Biochemist: Which surface does this 68-residue minibinder cover? Its target is an OB-fold nucleic acid binding domain-containing protein from unclassified Acidobacteriota.

Target: MTRRYWGFVVVFCGLLVTTRPALAHHSLNSEFQMGKPTELKGILTKVEWDNPHVFWYLDVKDASGNAARWSVEGLPPSYLHRSGVSRTDMLALVGKEVTIHGRLAKDGSKLMFGLDFVLPDGRVIPVGPKAGDDNP

Starting binder: SPLRELTRVDFAALSDEELDRYWQYAMHDREVKDALDRAEDGTDPEADAVFRAFLALYYVVFRRAFQQ

The two are predicted to dock like this:
Amino acid sequence: MTRRYWGFVVVFCGLLVTTRPALAHHSLNSEFQMGKPTELKGILTKVEWDNPHVFWYLDVKDASGNAARWSVEGLPPSYLHRSGVSRTDMLALVGKEVTIHGRLAKDGSKLMFGLDFVLPDGRVIPVGPKAGDDNP
Amino acid sequence: SPLRELTRVDFAALSDEELDRYWQYAMHDREVKDALDRAEDGTDPEADAVFRAFLALYYVVFRRAFQQ
């Protein structure tokens, strides 16, 4: 009786581990609303220049004026660097207002898959794959 | 090795399940991460091959996401 119950608990715990959001094993469409273009405008507060994804963090004000922190997932540092976007360039934007275009997470979390940044001076920095790009 | 295999795969030909397995490997594997770290300055041809494979994988996953 006890061993069967313990084995049942182990299997159940294993299933819970495999169902957590960070283990989503589907395409980007299963994690993000890829058909729904969205923009975020806010103050860039942090850049995590790390592999396999660069992350940006924004403070975005809602309609009530309350700030919420958003996370923006991007491509690897090597992609950005080889596209002419340095770590220093991105860090220099910390504290400034930026606009980011991308796709929101499906699970309602404050997470975006980032496609491009619009800088205060109007420059556009691509940070994700372009639609229709066949040959990177 | 799994890392070398990654550099030889035609991701566009894979089923969604096969593509997802490579995606999970690429996103969580330490050897992949270490190769991507070495690829940033462009001086390591083996790391460059891993970066190119990673990017190719990303674009196939991205394209399929747009088709849904």

Structural biologist: A largely hydrophobic patch of strands, helices and proline-bearing loops, with polar edges. All structures and binding effects here are computed predictions, not laboratory measurements.

Biochemist: Binder Lys33, in helix 3, forms a salt bridge with target Asp50 and touches Asn51. Any binding benefit from K33A?

Structural biologist: None, it's a predicted liability, so the starting design remains the current lead. No reliable pose emerges, but losing the charge pair may be responsible.

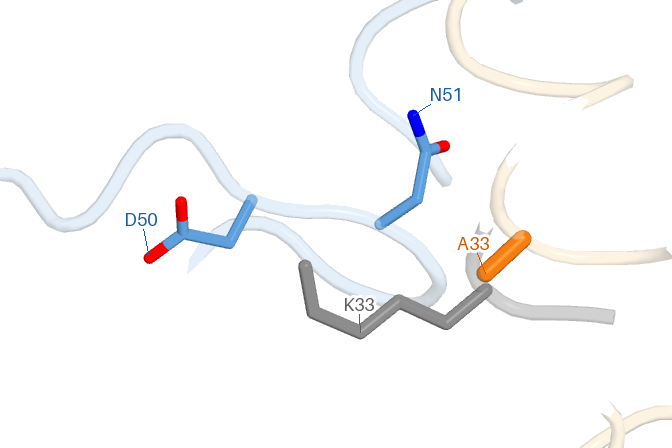
K33A by target Asp50 and Asn51, with the old side chain gray, the new orange and target residues blue. These views use one predicted model apiece and draw its polar contacts as dashes; the description keeps to bonds found in a majority of the models.

Biochemist: Nearby, binder Leu36 rests against target Asn51 and Pro52. Does L36Y improve, impair or maintain binding?

Structural biologist: It's predicted to impair it severely. The candidate's placement is uncertain; tyrosine may be too bulky against this loop.

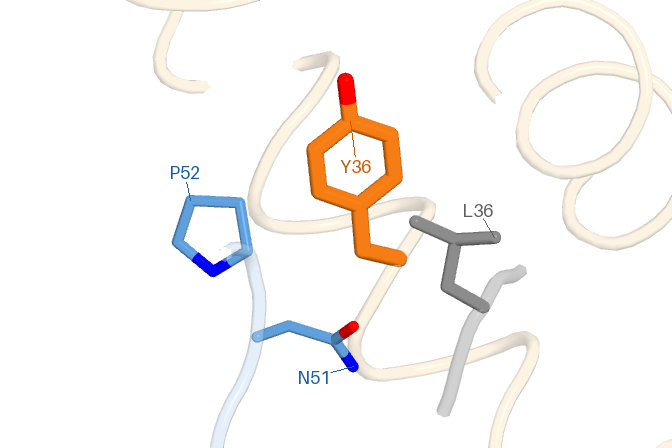
L36Y beside target Asn51 and Pro52.

Biochemist: Binder Asp48, in helix 4, pairs with target Arg82. Is D48R likely to make the binder stickier?

Structural biologist: No, less sticky in the prediction, with no dependable pose. Two arginines presumably repel where opposite charges attract.

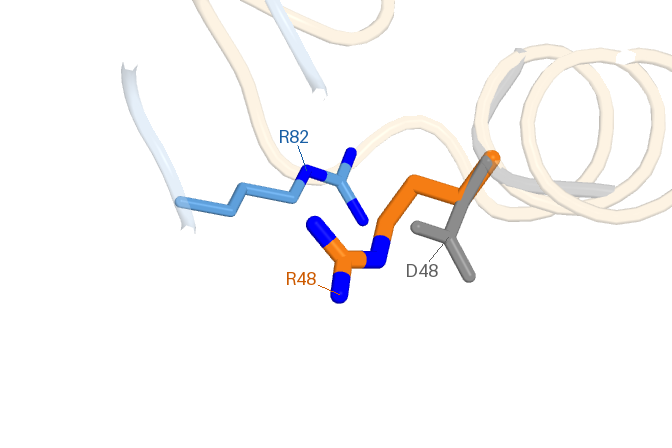
D48R near target Arg82, overlaid on the earlier pose.

Biochemist: Binder Glu40, in helix 3, hydrogen-bonds to target Trp49 and, through its backbone, Ser78 and His81. Binder loop residue Gly42 grazes target Arg82. How does E40R+G42D alter the interaction?

Structural biologist: The modelled interaction is diminished. Of those bonds, Arg40 keeps only the one to target Ser78, and Asp42 finds no steady partner. The lost bonds may explain it.

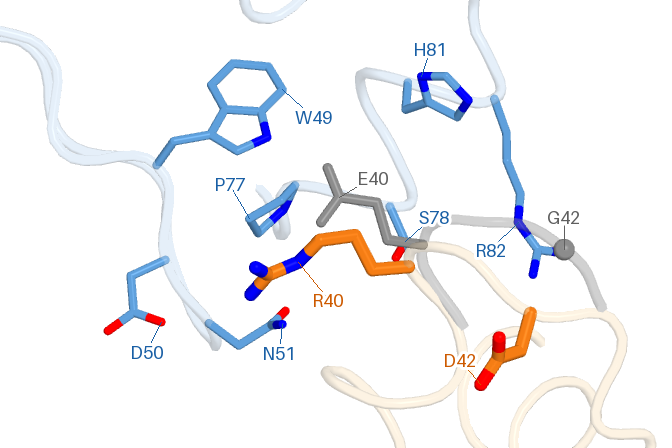
E40R+G42D with target Trp49, Ser78, His81 and Arg82.

Biochemist: Binder Asp20, in helix 2, touches target His25 and bonds to the His26 backbone. Does binding survive D20N+K33G, which also removes the lysine's salt bridge?

Structural biologist: No, predicted binding weakens sharply, leaving no trustworthy pose. Glycine may also loosen helix 3, though either substitution could contribute.

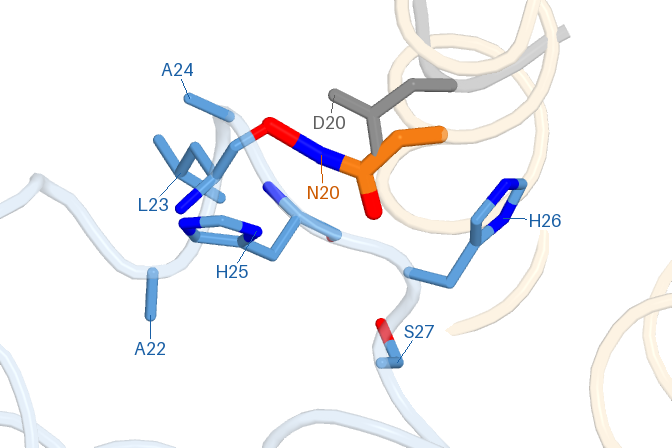
D20N near target His25, His26 and Ser27.

Biochemist: Binder Asp37 hydrogen-bonds to target Asn51, near the like-charged Asp50. Binder Tyr59, in helix 4, meets target Pro129, Asp133 and Pro136. Any benefit from D37L+Y59I?

Structural biologist: None, it's a major predicted liability, and the pose is unresolved. Losing a hydrogen bond and a ring probably outweighs any relief from repulsion.

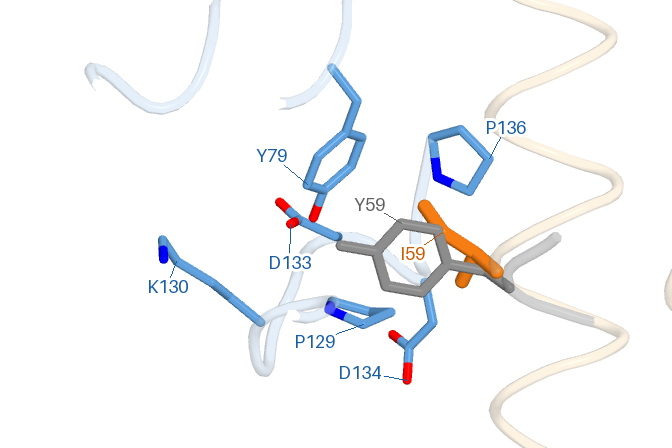
Y59I among target Pro129, Asp133 and Pro136.

Biochemist: What is your estimate for D37E+E40L, replacing the partners of target Asn51 and Trp49?

Structural biologist: It's expected to impair binding greatly. No convincing pose appears, but leucine's side chain cannot hydrogen-bond, and the longer Glu37 may overshoot its partner.

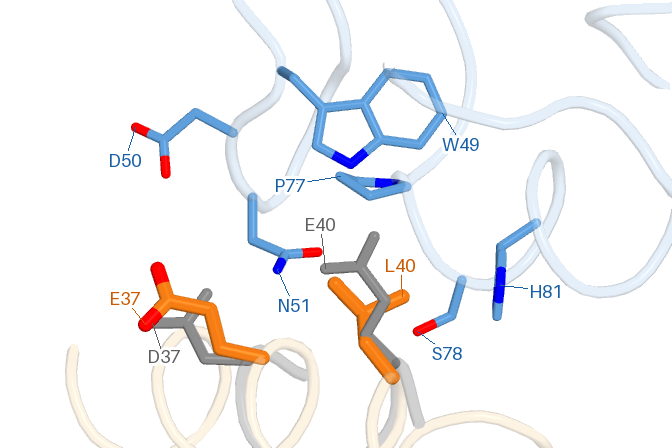
D37E+E40L overlaid on the earlier pose, near target Trp49 and Asn51.

Biochemist: Binder Phe51, in helix 4, lies against target Ser78, Tyr79 and Arg82. Is F51Y+Y59F, also changing the ring beside target Pro129, likely to be stickier?

Structural biologist: Yes, it's predicted to be stickier and becomes the current lead. Tyr51 keeps those neighbours and hydrogen-bonds to the target's Tyr79 backbone. Phe59 contacts target Leu75, Pro129, Asp133 and Asn135. A hydroxyl may suit the first site and a bare ring the second, but their contributions aren't separable.

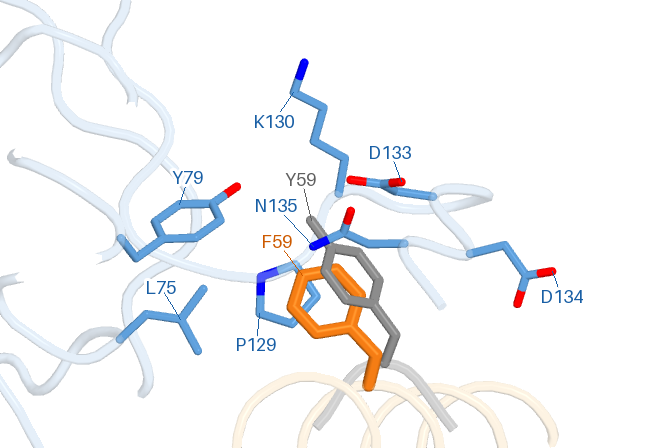
Y59F with target Leu75, Pro129, Asp133 and Asn135.

Biochemist: How does D48W+F59T alter the interaction, replacing that ring and the acid paired with target Arg82?

Structural biologist: The computed interaction is greatly diminished, without a credible pose. Tryptophan cannot form the salt bridge, and threonine probably underfills the ring's space.

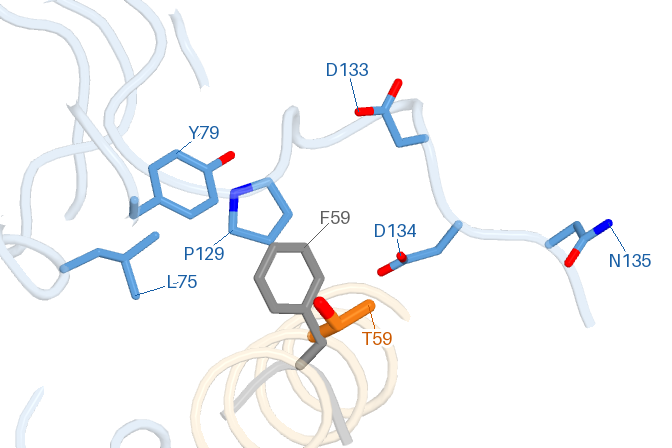
F59T facing target Leu75, Pro129 and Asp133.

Biochemist: The backbone of binder Ala39, in helix 3, bonds to target Ser78 and Arg82. Does binding survive K33A+A39D, again removing the partner of target Asp50?

Structural biologist: No, modelled binding falls steeply. Ala33 makes no lasting contact, Asp39 only brushes target Arg82, and binder Glu40 loses target Trp49. Aspartate may disturb how this helix end sits, compounding the lysine's loss.

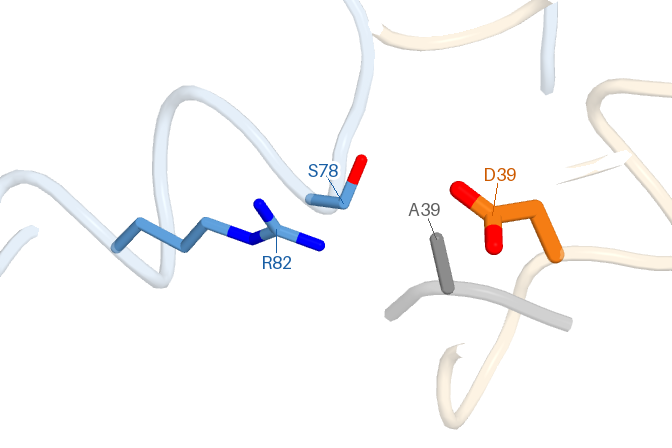
A39D beside target Ser78 and Arg82.

Biochemist: In binder helix 4, Phe54 sits against target Pro52 and Pro76, while Val60 has no consistent target contact. Any benefit from F54Y+V60A?

Structural biologist: Yes, a predicted benefit, making this the current lead. Tyr54 keeps both prolines and adds a hydrogen bond to target His53, plausibly the reason, although Ala60, still without a partner, could act indirectly. Binder Gln24 also gains a bond to the target's His26 backbone.

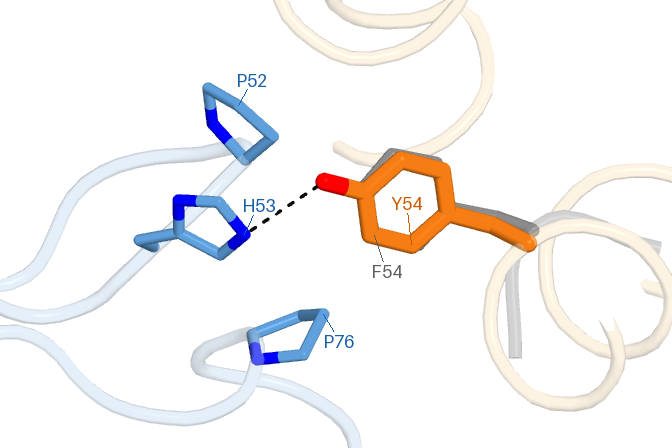
F54Y with target Pro52, His53 and Pro76.

Biochemist: Binder Phe66, late in helix 4, now touches target Met34 and Arg103. Does F66M improve, impair or maintain binding?

Structural biologist: It's expected to improve binding and joins the current lead. Met66 retains only target Met34, while binder Arg63 gains a bond to the target's Asp134 backbone. A flexible side chain may settle better, but the contacts don't clearly explain the gain.

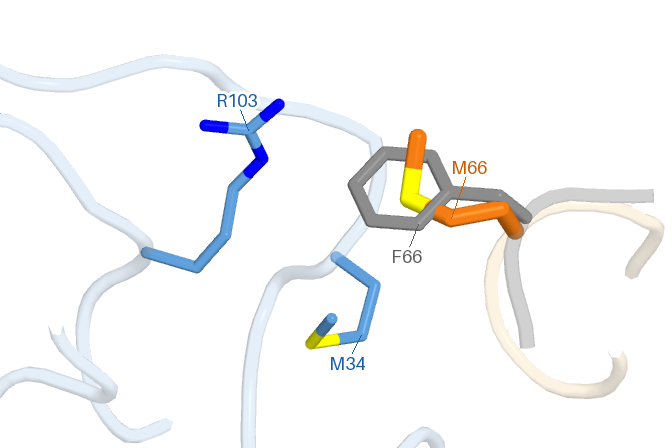
F66M beside target Met34 and Arg103.

Biochemist: Binder Tyr51 leans on the target's Ser78, Tyr79 and Arg82. Is Y51T likely to be stickier?

Structural biologist: No, it's predicted to be less sticky. Thr51 scarcely reaches target Ser78, and binder Ala39 and Glu40 lose hydrogen bonds. The ring seems to brace this whole corner.

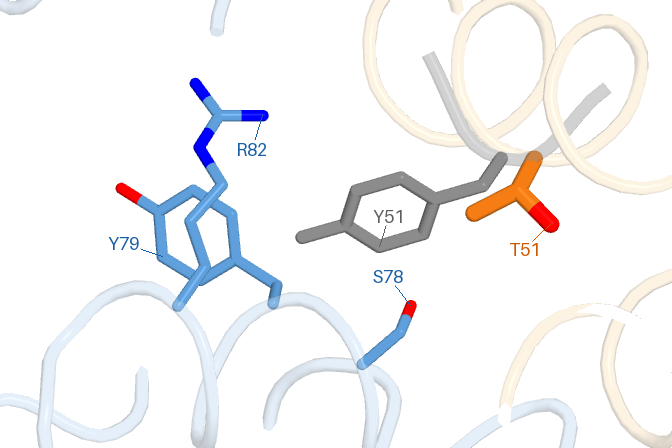
Y51T facing target Ser78, Tyr79 and Arg82.

Biochemist: In helix 4, binder Tyr58 contacts target His53, Leu75, Phe113 and Pro129; binder Phe62 covers a patch including target Leu28, Met34, Phe113 and Leu115. What does Y58V+F62W do?

Structural biologist: The predicted interaction is much diminished. Val58 merely skims target His53 and Leu75, Trp62 loses target Leu28, and some helix 2 contacts disappear. Valine probably leaves a hollow that a larger neighbour cannot fill.

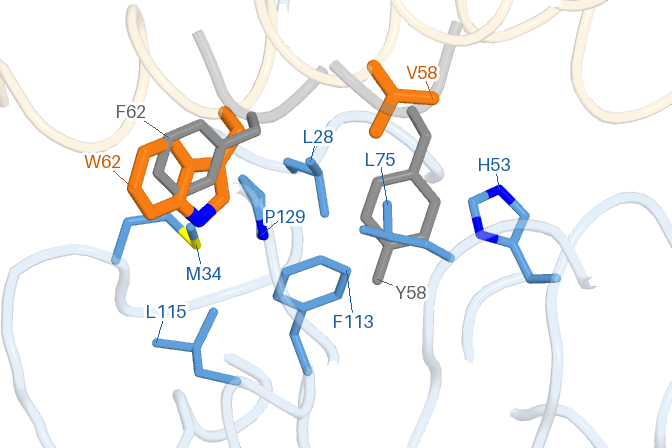
Y58V+F62W among target Leu28, Met34, His53, Leu75 and Phe113.

Biochemist: Binder Tyr54 bonds to target His53, and binder Met66 touches target Met34. Does binding survive Y54F+M66Q intact?

Structural biologist: No, it's predicted to weaken. Phe54 keeps the prolines but loses target His53, and Gln66 hardly meets target Met34 or Arg103. Both the hydroxyl and the nonpolar contact may matter.

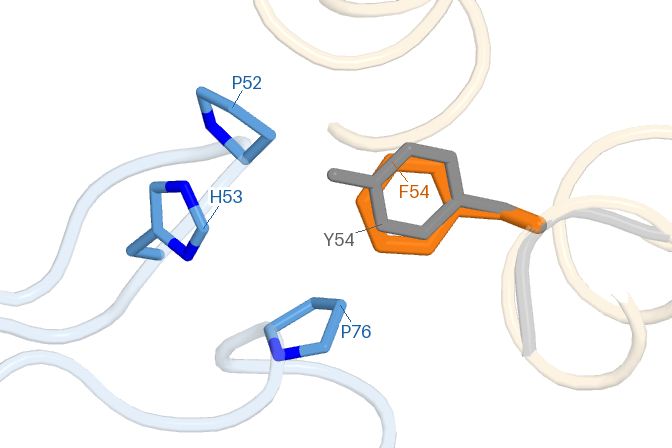
Y54F with target Pro52, His53 and Pro76.

Biochemist: Binder Val61 rests on target Leu28, and the binder's terminal Gln68 hydrogen-bonds to target Asn29. Any benefit from V61P+Q68M?

Structural biologist: None, it's a large computed liability. The binder shifts, with Pro61 against target Ser27 and Asn29 and Met68 lacking stable contact. Proline probably distorts helix 4.

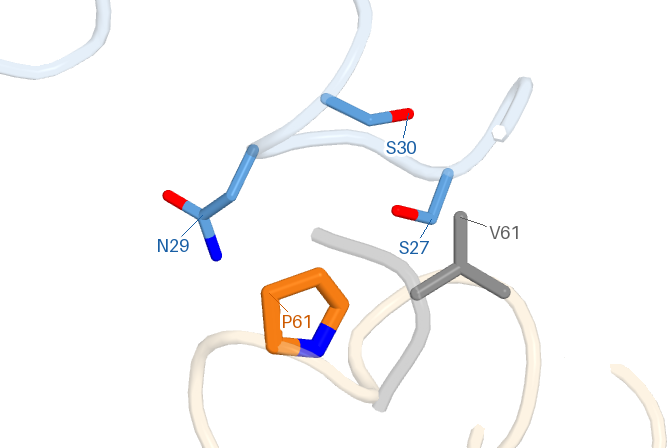
V61P near target Ser27 and Asn29, with the old binder overlaid on the new pose.

Biochemist: Binder Gln24, in helix 2, bonds to the target's His26 backbone, and binder Glu40 to target Trp49. Your estimate for Q24L+E40N?

Structural biologist: It impairs predicted binding. Leu24 touches target His26 without bonding, and Asn40 just grazes target Ser78. The missing hydrogen bonds are the likely cost.

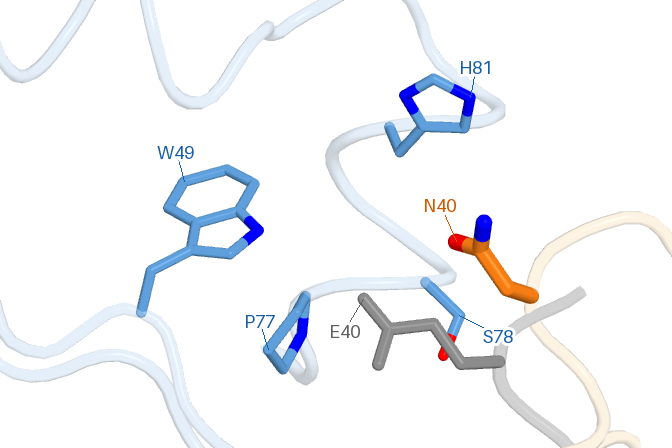
E40N near target Trp49, Ser78 and His81.

Biochemist: Binder Ala56, in helix 4, lightly touches target Pro136. Is E40S+A56I, again replacing the partner of target Trp49, likely to be stickier?

Structural biologist: No, less sticky as modelled. Ser40 bonds to target Ser78 but seems too short for Trp49. Ile56 only skims target Asn135 and Pro136, and binder Asp48 loses its salt bridge.

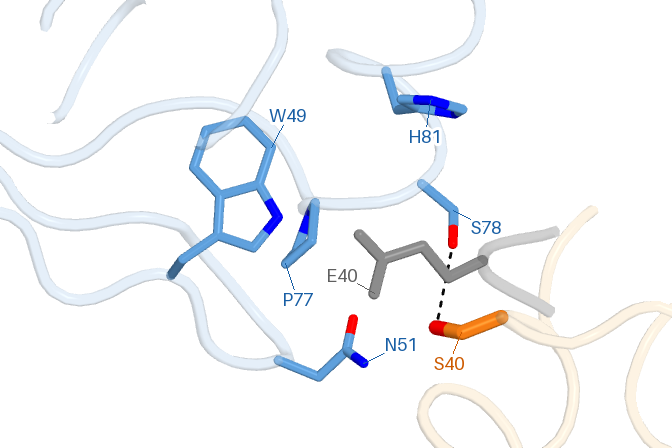
E40S near target Trp49, Ser78 and His81.

Biochemist: Binder Phe59 and Phe62 share target Pro129 and reach target Leu75 and Leu115, respectively. How does F59K+F62M alter the interaction?

Structural biologist: It's strongly diminished in the prediction. Lys59 bonds to the target's Asp133 backbone but loses Leu75 and Pro136, while Met62 loses target Leu115 and Lys130. Flexible chains apparently cover this hydrophobic patch less well than rings.

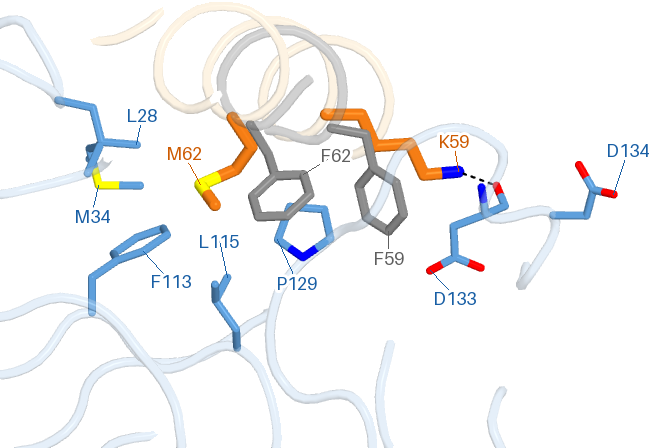
F59K+F62M among target Leu28, Phe113, Leu115, Pro129 and Asp133.

Biochemist: Which candidate is best overall?

Structural biologist: The one carrying F51Y+F54Y+Y59F+V60A+F66M, predicted to bind far better than the start, with a confidently modelled interface.

Final binder: SPLRELTRVDFAALSDEELDRYWQYAMHDREVKDALDRAEDGTDPEADAVYRAYLALYFAVFRRAMQQ

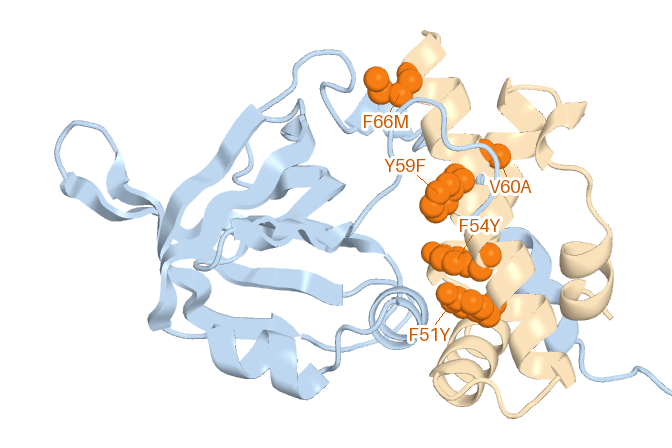
The final complex, with the target pale blue, the binder pale orange and side chains that differ from the start as orange spheres.

Biochemist: So what does this target want from a binder?

Structural biologist: The predictions favor an aromatic face on binder helix 4. Tyr51 and Tyr54 combine packing with hydrogen bonds to the target's Tyr79 backbone and His53, while binder Tyr58, Phe59 and Phe62 cover the hydrophobic patch, with flexible Met66 at its edge. Around that face, they favor keeping binder Lys33 and Leu36 by target Asn51, a long acid at binder position 40 for target Trp49, and binder Asp48 opposite target Arg82.

They disfavor shrinking the central rings, adding a bulky ring at 36, reversing the charge at 48, and putting glycine or proline into the contacting helices. Many substitutions come in pairs, so the preferences are clearest at positions 33, 36, 48, 51 and 66, where one is tested alone.